Designing a minibinder against a tapeworm trafficking protein

How does a small helical protein take hold of a surface where oily side chains lie among charges and exposed backbone? Burying nonpolar groups is favorable, but every polar group stripped of water needs a new partner. That is the problem posed by this site on trafficking protein particle complex subunit 2-like protein from Eucestoda. All the structures and outcomes that follow come from computation, and none has been checked at the bench.

The target sequence is: MLPAGFVGPCFGRMCECVAVISSKNSPLFFKTSNPDEFLSNQFRVYGSLDIVEEKLARLSSRSSYGDKEMTNNYLGMLYPIDDHYVYGYVTNTNIKFILVQEAHSTVNDLLKSNTAAQVDSQVKKTFETLHDAYVDLVSSPFYIPNTPIDPSTSAATKKFERVVDEILKRSANTMISKL

The starting binder, 66 residues long, is: GEYEPRARVFLTFLLSQIRQNKHYIKNPAMREGVDEVERILEEGQGLDPLAVWREVKRRLDEYEAQ

Modelled complex:
Amino acid sequence: MLPAGFVGPCFGRMCECVAVISSKNSPLFFKTSNPDEFLSNQFRVYGSLDIVEEKLARLSSRSSYGDKEMTNNYLGMLYPIDDHYVYGYVTNTNIKFILVQEAHSTVNDLLKSNTAAQVDSQVKKTFETLHDAYVDLVSSPFYIPNTPIDPSTSAATKKFERVVDEILKRSANTMISKL
Amino acid sequence: GEYEPRARVFLTFLLSQIRQNKHYIKNPAMREGVDEVERILEEGQGLDPLAVWREVKRRLDEYEAQ
């Protein structure tokens, strides 16, 4: 069903929300595919930041051991809550990406054929797509890193929003096509 | 402490996001809840951000318990 070679959404879990957080933990960008969950998703993102900082602190303390896992920007699942899963990723410049996923029971039947590693790999690929889009954004001479990403202000910030929109839309389309 | 500055930044961001996005909310009960949160945020400007944050969270939890 999914095209080969596409960096797609997590199978069986819908990416519902994307957020970008500055190195100083100020929000730079937020978008959700479910407006009725707007407030809840804001709180899910805000609640994840302490967990991100704990993971970063532990990674910093371990860097003296030459651990190759320290070069991996992907933080994995930060925490689950009810039918949602919150994942984190940090760039080398300490910009944080947060993804919130919602799982549906019908899609869970399809997921029984997937390993935890396959699911985790798809989330990681989604973050890498976001990271590539962010790198393109900061390469623009009119965008200042660590400032809000406002799609209304430039073609570069609008292009970033379109990548996010594709991630959110592809997740919803994947679930619909499998039902 | 550290939580207070973070809460203030997020409340400011949240109010801006509500003003830009509330017209997309289709559920009438959630729209009513969002309108109430907007009022709390507007009236709470200049107050202790942790107190405002707790009030917003309490209202959301009450809405979700319905």

The target offers a helical face bearing Phe38, Leu39, Gln42, Phe43, Tyr46, Leu49 and Asp50, beside a short strand and its flanking loops. Each mutant is made from, and compared with, the best binder so far, called the incumbent. Edits always refer to the binder.

1. What happens with p.Trp53Tyr, at a helix 3 position that rests against target Phe43 and Tyr46? Predicted binding is greatly improved, and this mutant becomes the incumbent. Tyr53 keeps both partners. Binder Phe10 trades target Pro27 for Phe43, while binder Ile18 and Asn27 lose their packing against target Phe38 and Asp36, respectively. The smaller ring may let the binder settle more comfortably around the target's aromatic pair.

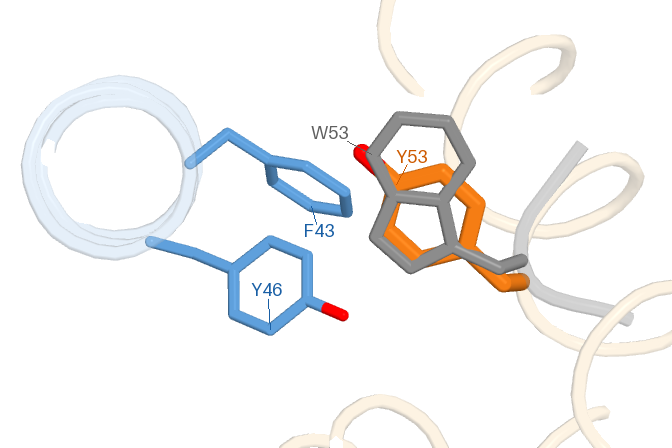
The p.Trp53Tyr edit beside target Phe43 and Tyr46, with the old side chain gray, the new one orange and target residues blue. Dashes in these pictures mark polar contacts in a single prediction; the text counts only contacts that most of the models share.

2. Binder Ile25, in a loop, touches target Pro35, and binder Leu60, in helix 3, meets target Leu39 and Phe43. What follows from p.Ile25Arg with p.Leu60Tyr? The pair is predicted to destabilize the complex severely, and the binder can no longer be placed reliably. A new charge or a bulkier ring could each upset a nonpolar contact, and this mutant cannot separate them.

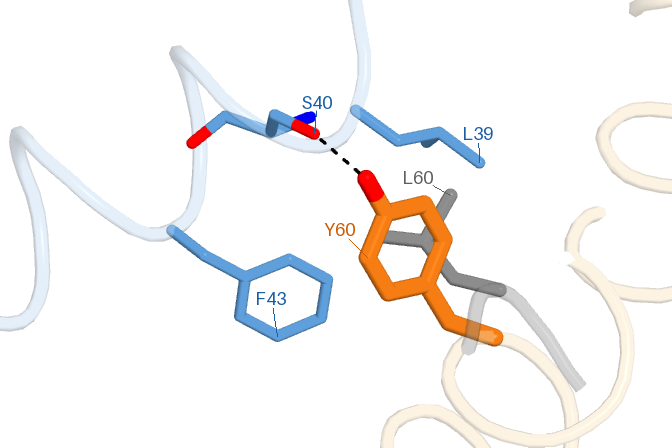
The p.Leu60Tyr edit with target Leu39, Ser40 and Phe43.

3. How does p.Val34His fare, where the helix 2 valine leans on target Leu39? It is predicted to be very damaging. His34 still reaches Leu39, so a lost contact is not the explanation. A larger, polar ring probably suits the leucine less well than a compact hydrocarbon does.

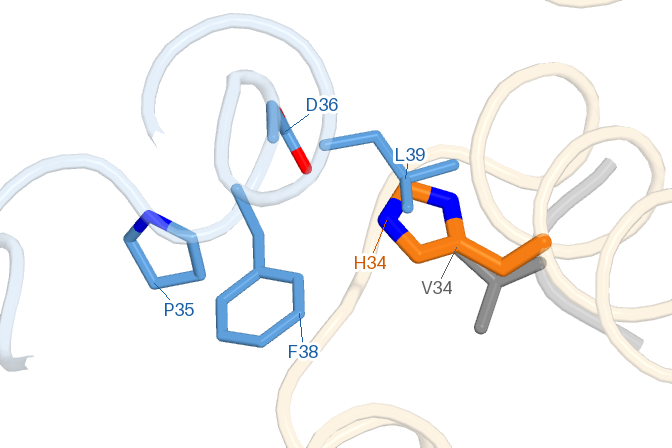
The p.Val34His edit near target Pro35, Asp36, Phe38 and Leu39.

4. In helix 1, binder Phe10 lies against target Gln42, Phe43 and Tyr46. What if p.Phe10Tyr is combined with p.Leu60Ala, which shortens the side chain over target Leu39 and Phe43? Predicted binding is sharply reduced. Tyr10 hydrogen-bonds to the target's Gln42 backbone but packs only against Tyr46. Ala60 keeps both neighbors, and binder Asn21 leaves target Phe38. The new bond apparently fails to repay thinner packing, though either edit could be responsible.

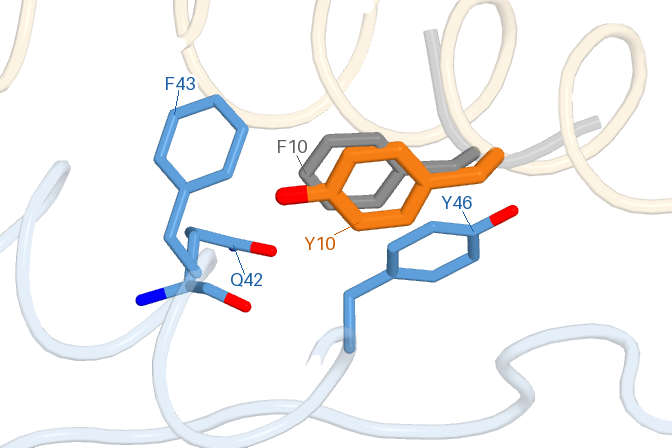
The p.Phe10Tyr edit among target Gln42, Phe43 and Tyr46.

5. What about p.Gln17Glu with p.Ile25Val, altering a helix 1 contact with target Phe38 and the loop contact with target Pro35? Predicted binding is essentially unchanged, and the incumbent stays. Glu17 only grazes target Phe30, Phe38 and Gln42, while Val25 shifts to target Asp36. Binder Ile18 and Asn27 regain their packing against the target, which may offset any loss.

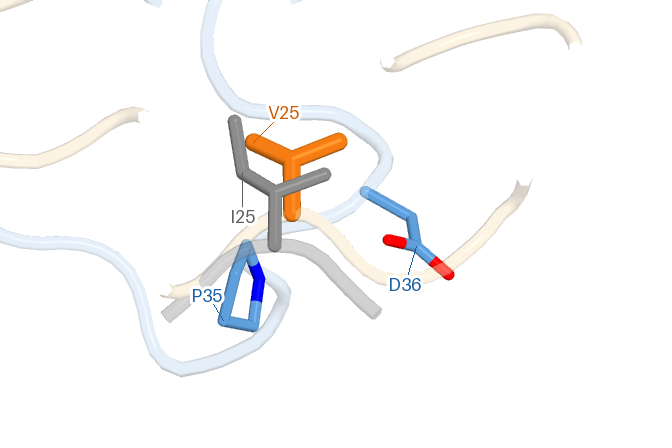
The p.Ile25Val edit beside target Pro35 and Asp36.

6. Binder Phe13 reaches from helix 1 to target Pro27 and Phe30. What does p.Phe13Arg do? It is predicted to weaken binding drastically, and no dependable arrangement of the complex emerges. Proline and phenylalanine offer nonpolar rings, which probably suit an aromatic partner much better than a charged group that must shed water.

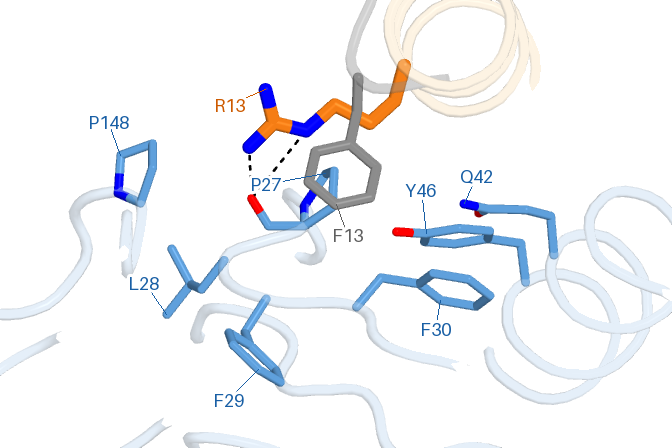
The p.Phe13Arg edit with target residues including Pro27, Leu28, Phe29 and Phe30.

7. In helix 3, binder Tyr53 touches target Phe43 and Tyr46, and binder Lys57 also touches Phe43. How do p.Tyr53Trp and p.Lys57Trp perform together? They are predicted to be highly damaging, leaving the binder's position uncertain. The first reverses a favorable edit, and a second indole one turn away may add crowding.

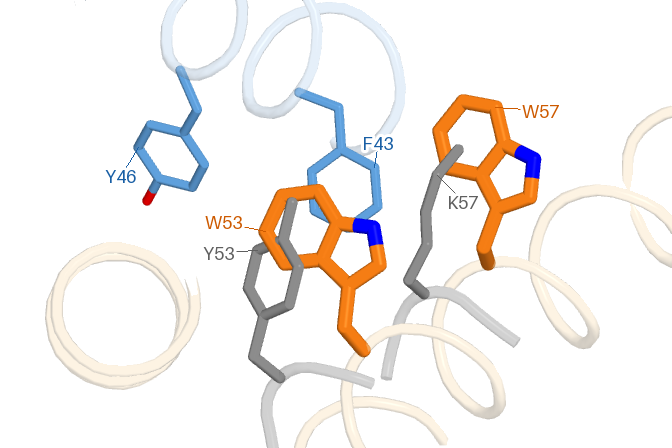
The p.Tyr53Trp and p.Lys57Trp edits at target Phe43 and Tyr46.

8. What should we expect from p.Phe10Leu with p.Ile18Glu, given that the phenylalanine meets target Gln42, Phe43 and Tyr46, and the isoleucine, further along helix 1, meets target Leu39? Predicted binding is greatly reduced, with no trustworthy geometry to inspect. Losing a flat ring and placing a carboxylate beside leucine are both plausible costs.

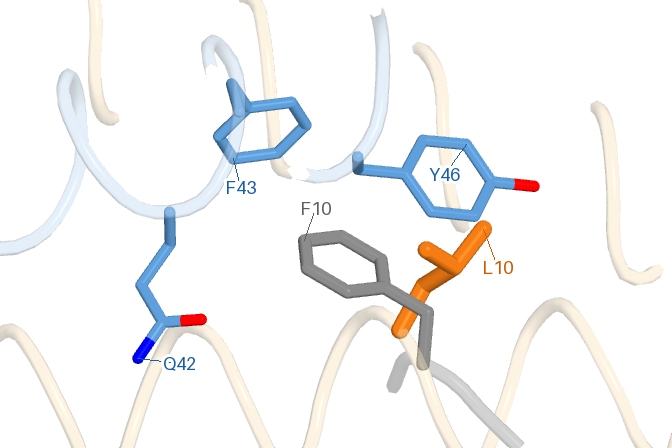
The p.Phe10Leu edit, overlaid on the incumbent's pose, with target Gln42, Phe43 and Tyr46.

9. Binder Leu14 sits against target Gln42, one helical turn from binder Ile18 on target Leu39. What comes of p.Leu14Lys with p.Ile18Tyr? This mutant is predicted to destabilize the complex markedly, and how it would dock is unclear. The middle of helix 1 may have little room for a buried charge, added bulk or both.

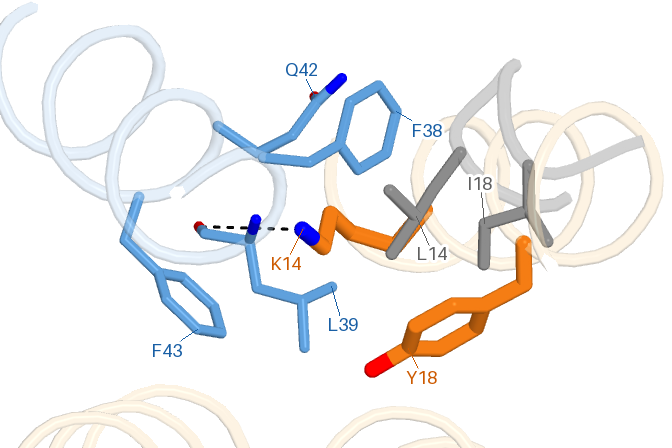
The p.Leu14Lys and p.Ile18Tyr edits facing target Phe38, Leu39, Gln42 and Phe43.

10. Suppose p.Phe10His alone changes the ring lying on target Gln42, Phe43 and Tyr46: what then? The edit is predicted to weaken binding greatly. His10 keeps Tyr46, touches target Pro27 and hydrogen-bonds to the backbone of target Asn25, but gives up the other two partners. As with tyrosine here, a polar bond seems a poor substitute for phenylalanine's packing.

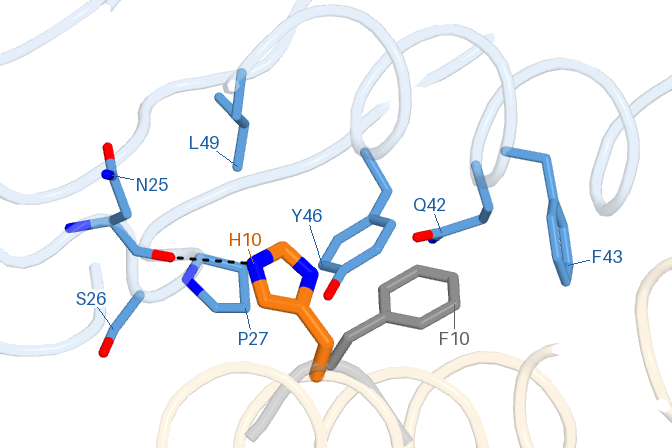
The p.Phe10His edit with target residues including Asn25, Pro27, Phe43 and Tyr46.

11. Binder Ile25 contacts target Pro35, and binder Val56, in helix 3, contacts target Phe43. What is the effect of p.Ile25Val with p.Val56Leu? The combination is predicted to be severely damaging and yields no reliable placement. Since Val25 is tolerated in mutant 5, suspicion falls on the longer Leu56 crowding Phe43, although that edit is not tested alone.

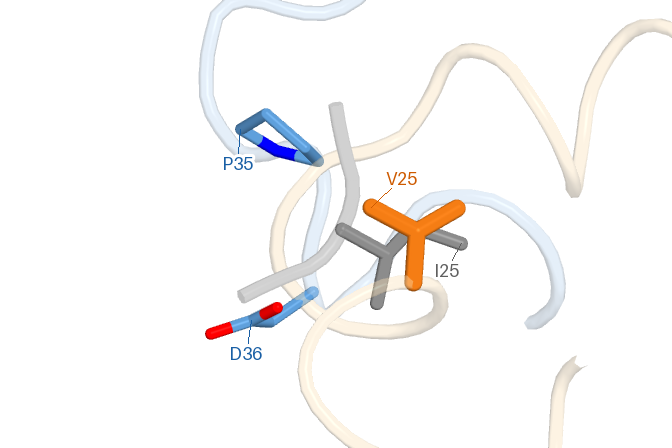
The p.Ile25Val edit, superimposed on the incumbent's pose, near target Pro35 and Asp36.

12. How does p.Phe13Arg, at the contact with target Pro27 and Phe30, behave alongside p.Tyr53Phe, which removes a hydroxyl from the ring against target Phe43 and Tyr46? Predicted binding is heavily reduced, and the interface cannot be modelled with confidence. Arg13 alone does similar harm, so we learn little about the hydroxyl.

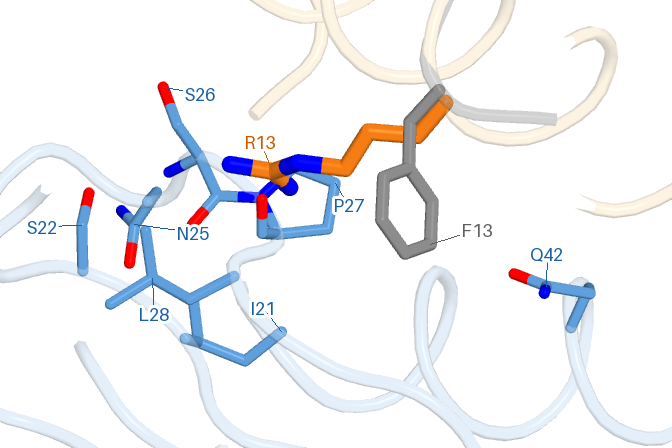
The p.Phe13Arg edit, laid onto the incumbent's pose, with target residues including Ser26, Pro27, Leu28 and Gln42.

13. At the start of helix 1, binder Tyr3 brushes target Tyr46 and Asp50, while binder Pro5 has no consistent partner. What do p.Tyr3Pro and p.Pro5Arg bring? Together they are predicted to strengthen binding, and both pass into the new incumbent. Pro3 skims Tyr46, Arg5 hydrogen-bonds to the backbone of target Lys24, and binder Asn27 again rests on target Asp36. The added bond may help, as may moving proline nearer the helix's beginning, where it is more easily accommodated.

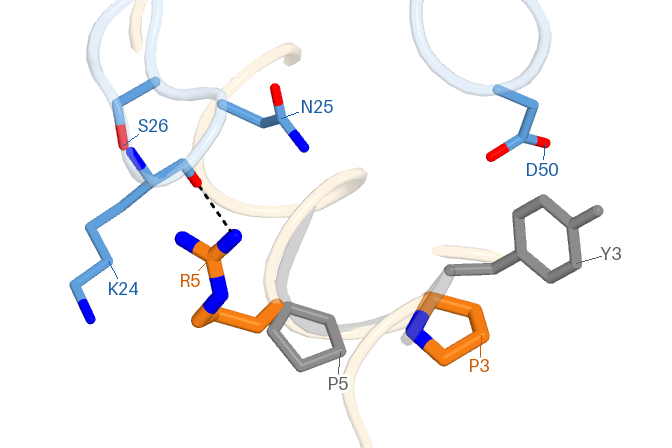
The p.Pro5Arg and p.Tyr3Pro edits near target Lys24, Asn25, Ser26 and Asp50.

14. Binder Arg6, in helix 1, lies along target Tyr46 and forms a salt bridge with target Asp50. Where does p.Arg6Lys leave us? It is predicted to destabilize the complex. Lys6 keeps the salt bridge but loses the tyrosine contact. Those contacts do not settle the cause, though retaining the charge pair is evidently not enough.

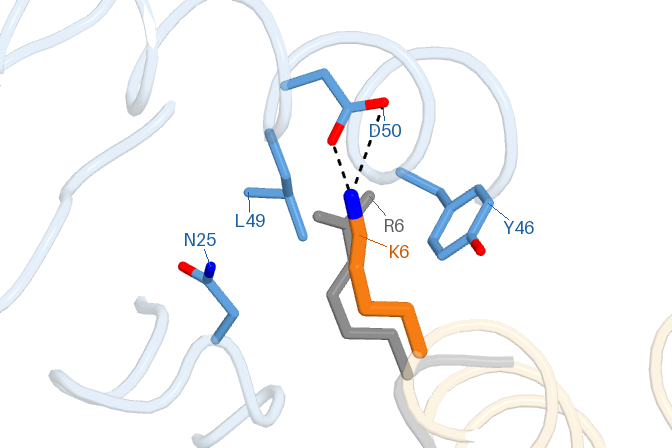
The p.Arg6Lys edit with target Asn25, Tyr46, Leu49 and Asp50.

15. Binder Ile25 now touches target Pro35 and Asp36, and binder Met30, in helix 2, also touches Asp36. What if p.Ile25Val and p.Met30Ala trim both? The pair is predicted to be tolerated, with no clear gain, so neither is kept. Val25 makes only glancing contacts, Ala30 still meets Asp36, and binder Glu64 no longer sits close to target Glu37. Less repulsion may balance lighter packing.

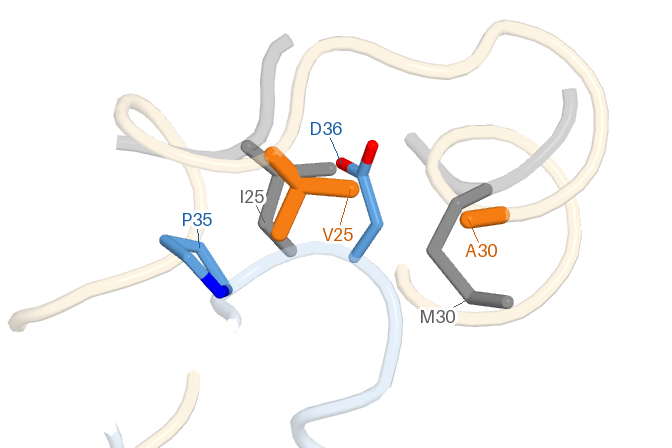
The p.Ile25Val and p.Met30Ala edits beside target Pro35 and Asp36.

16. How does the same loop contact with target Pro35 and Asp36 respond to p.Ile25Lys? Predicted binding is steeply reduced, and the binder finds no well-defined seat. A nearby aspartate does not guarantee a useful salt bridge. Taken with the valine and arginine mutants, this suggests a preference for a branched, nonpolar side chain.

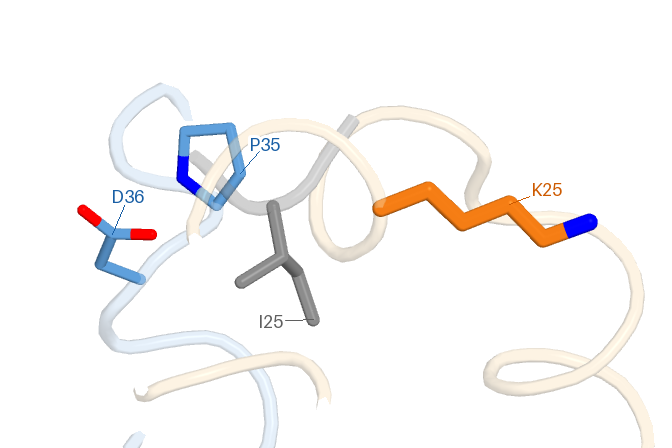
The p.Ile25Lys edit, placed on the incumbent's pose, with target Pro35 and Asp36.

17. Binder Val9, in helix 1, rests on target Ser26, whereas binder Gly33, in helix 2, makes no lasting contact. What results from p.Val9Ala with p.Gly33Leu? This mutant is predicted to be advantageous and becomes the incumbent. Ala9 retains Ser26, and Leu33 reaches target Leu39, which binder Ile18 and Val37 release. Binder Ile18 gains target Phe38, binder Phe13 adds target Phe29, and binder Leu14 loses target Phe43. The repacking may help, and both new residues favor helices, but neither can be credited alone.

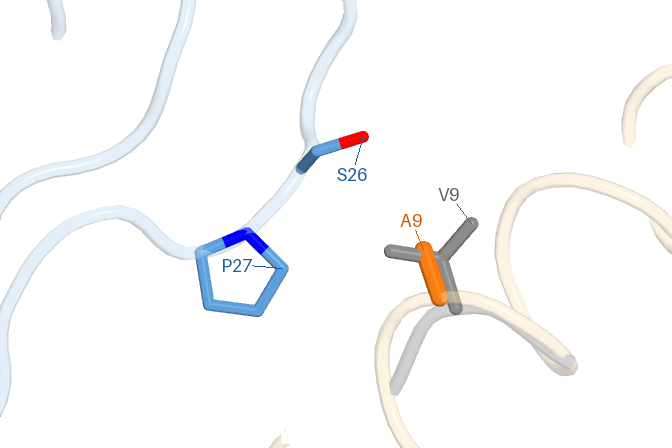
The p.Val9Ala edit next to target Ser26 and Pro27.

18. Binder Arg6 now lies against target Asn25, Tyr46 and Leu49 while pairing with Asp50. What does p.Arg6Asn change? Predicted binding is about the same, and the incumbent keeps its arginine. Asn6 only brushes target Lys24, Asn25 and Tyr46. The salt bridge therefore seems dispensable in this background, and the contacts do not explain why lysine fares worse in the earlier one.

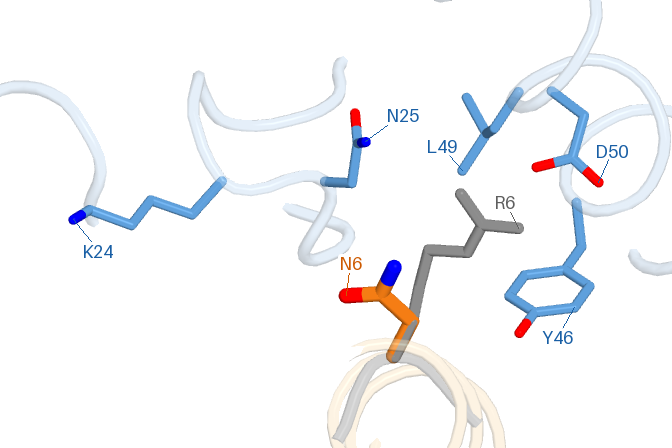
The p.Arg6Asn edit with target Lys24, Asn25, Tyr46, Leu49 and Asp50.

The best design overall is mutant 17, carrying p.Tyr3Pro, p.Pro5Arg, p.Val9Ala, p.Gly33Leu and p.Trp53Tyr. Its interface is modelled with confidence, and its predicted binding is greatly improved over the start.

Its sequence is: GEPERRARAFLTFLLSQIRQNKHYIKNPAMRELVDEVERILEEGQGLDPLAVYREVKRRLDEYEAQ

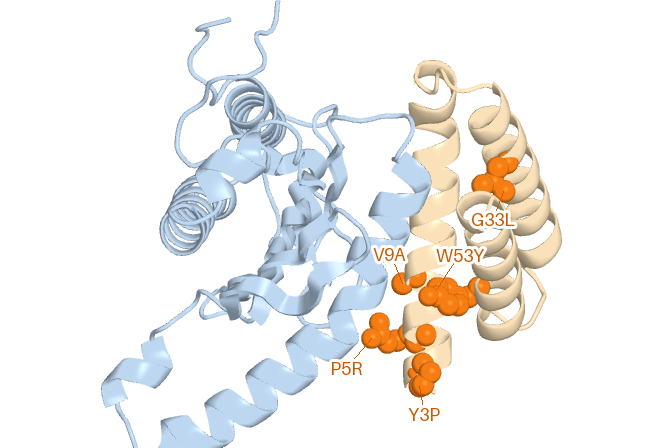
The whole final complex, with the target pale blue, the binder pale orange and side chains that differ from the start as orange spheres.

What, then, does this target want? The predictions favor a closely fitted nonpolar center: binder Phe10 against target Gln42, Phe43 and Tyr46, binder Phe13 across target Pro27 to Phe30, and tyrosine over tryptophan at binder position 53. They also favor compact hydrocarbon side chains at binder position 34, against target Leu39, and position 25, near target Pro35. Keeping binder Leu14, Ile18, Val56 and Leu60 looks prudent, though that evidence comes from paired edits.

Around this center, the predictions favor binder Pro3 with Arg5, which hydrogen-bonds to target Ser26 and the Lys24 backbone, and binder Ala9 with Leu33, which covers target Leu39. Binder position 6 accepts arginine or asparagine, while lysine is disfavored where tried. They argue against positive charge at binder positions 13 and 25, polar rings at 10 and 34, and probably extra bulk over target Phe43. At this site, a new hydrogen bond appears most useful at the rim, where it leaves the central packing intact.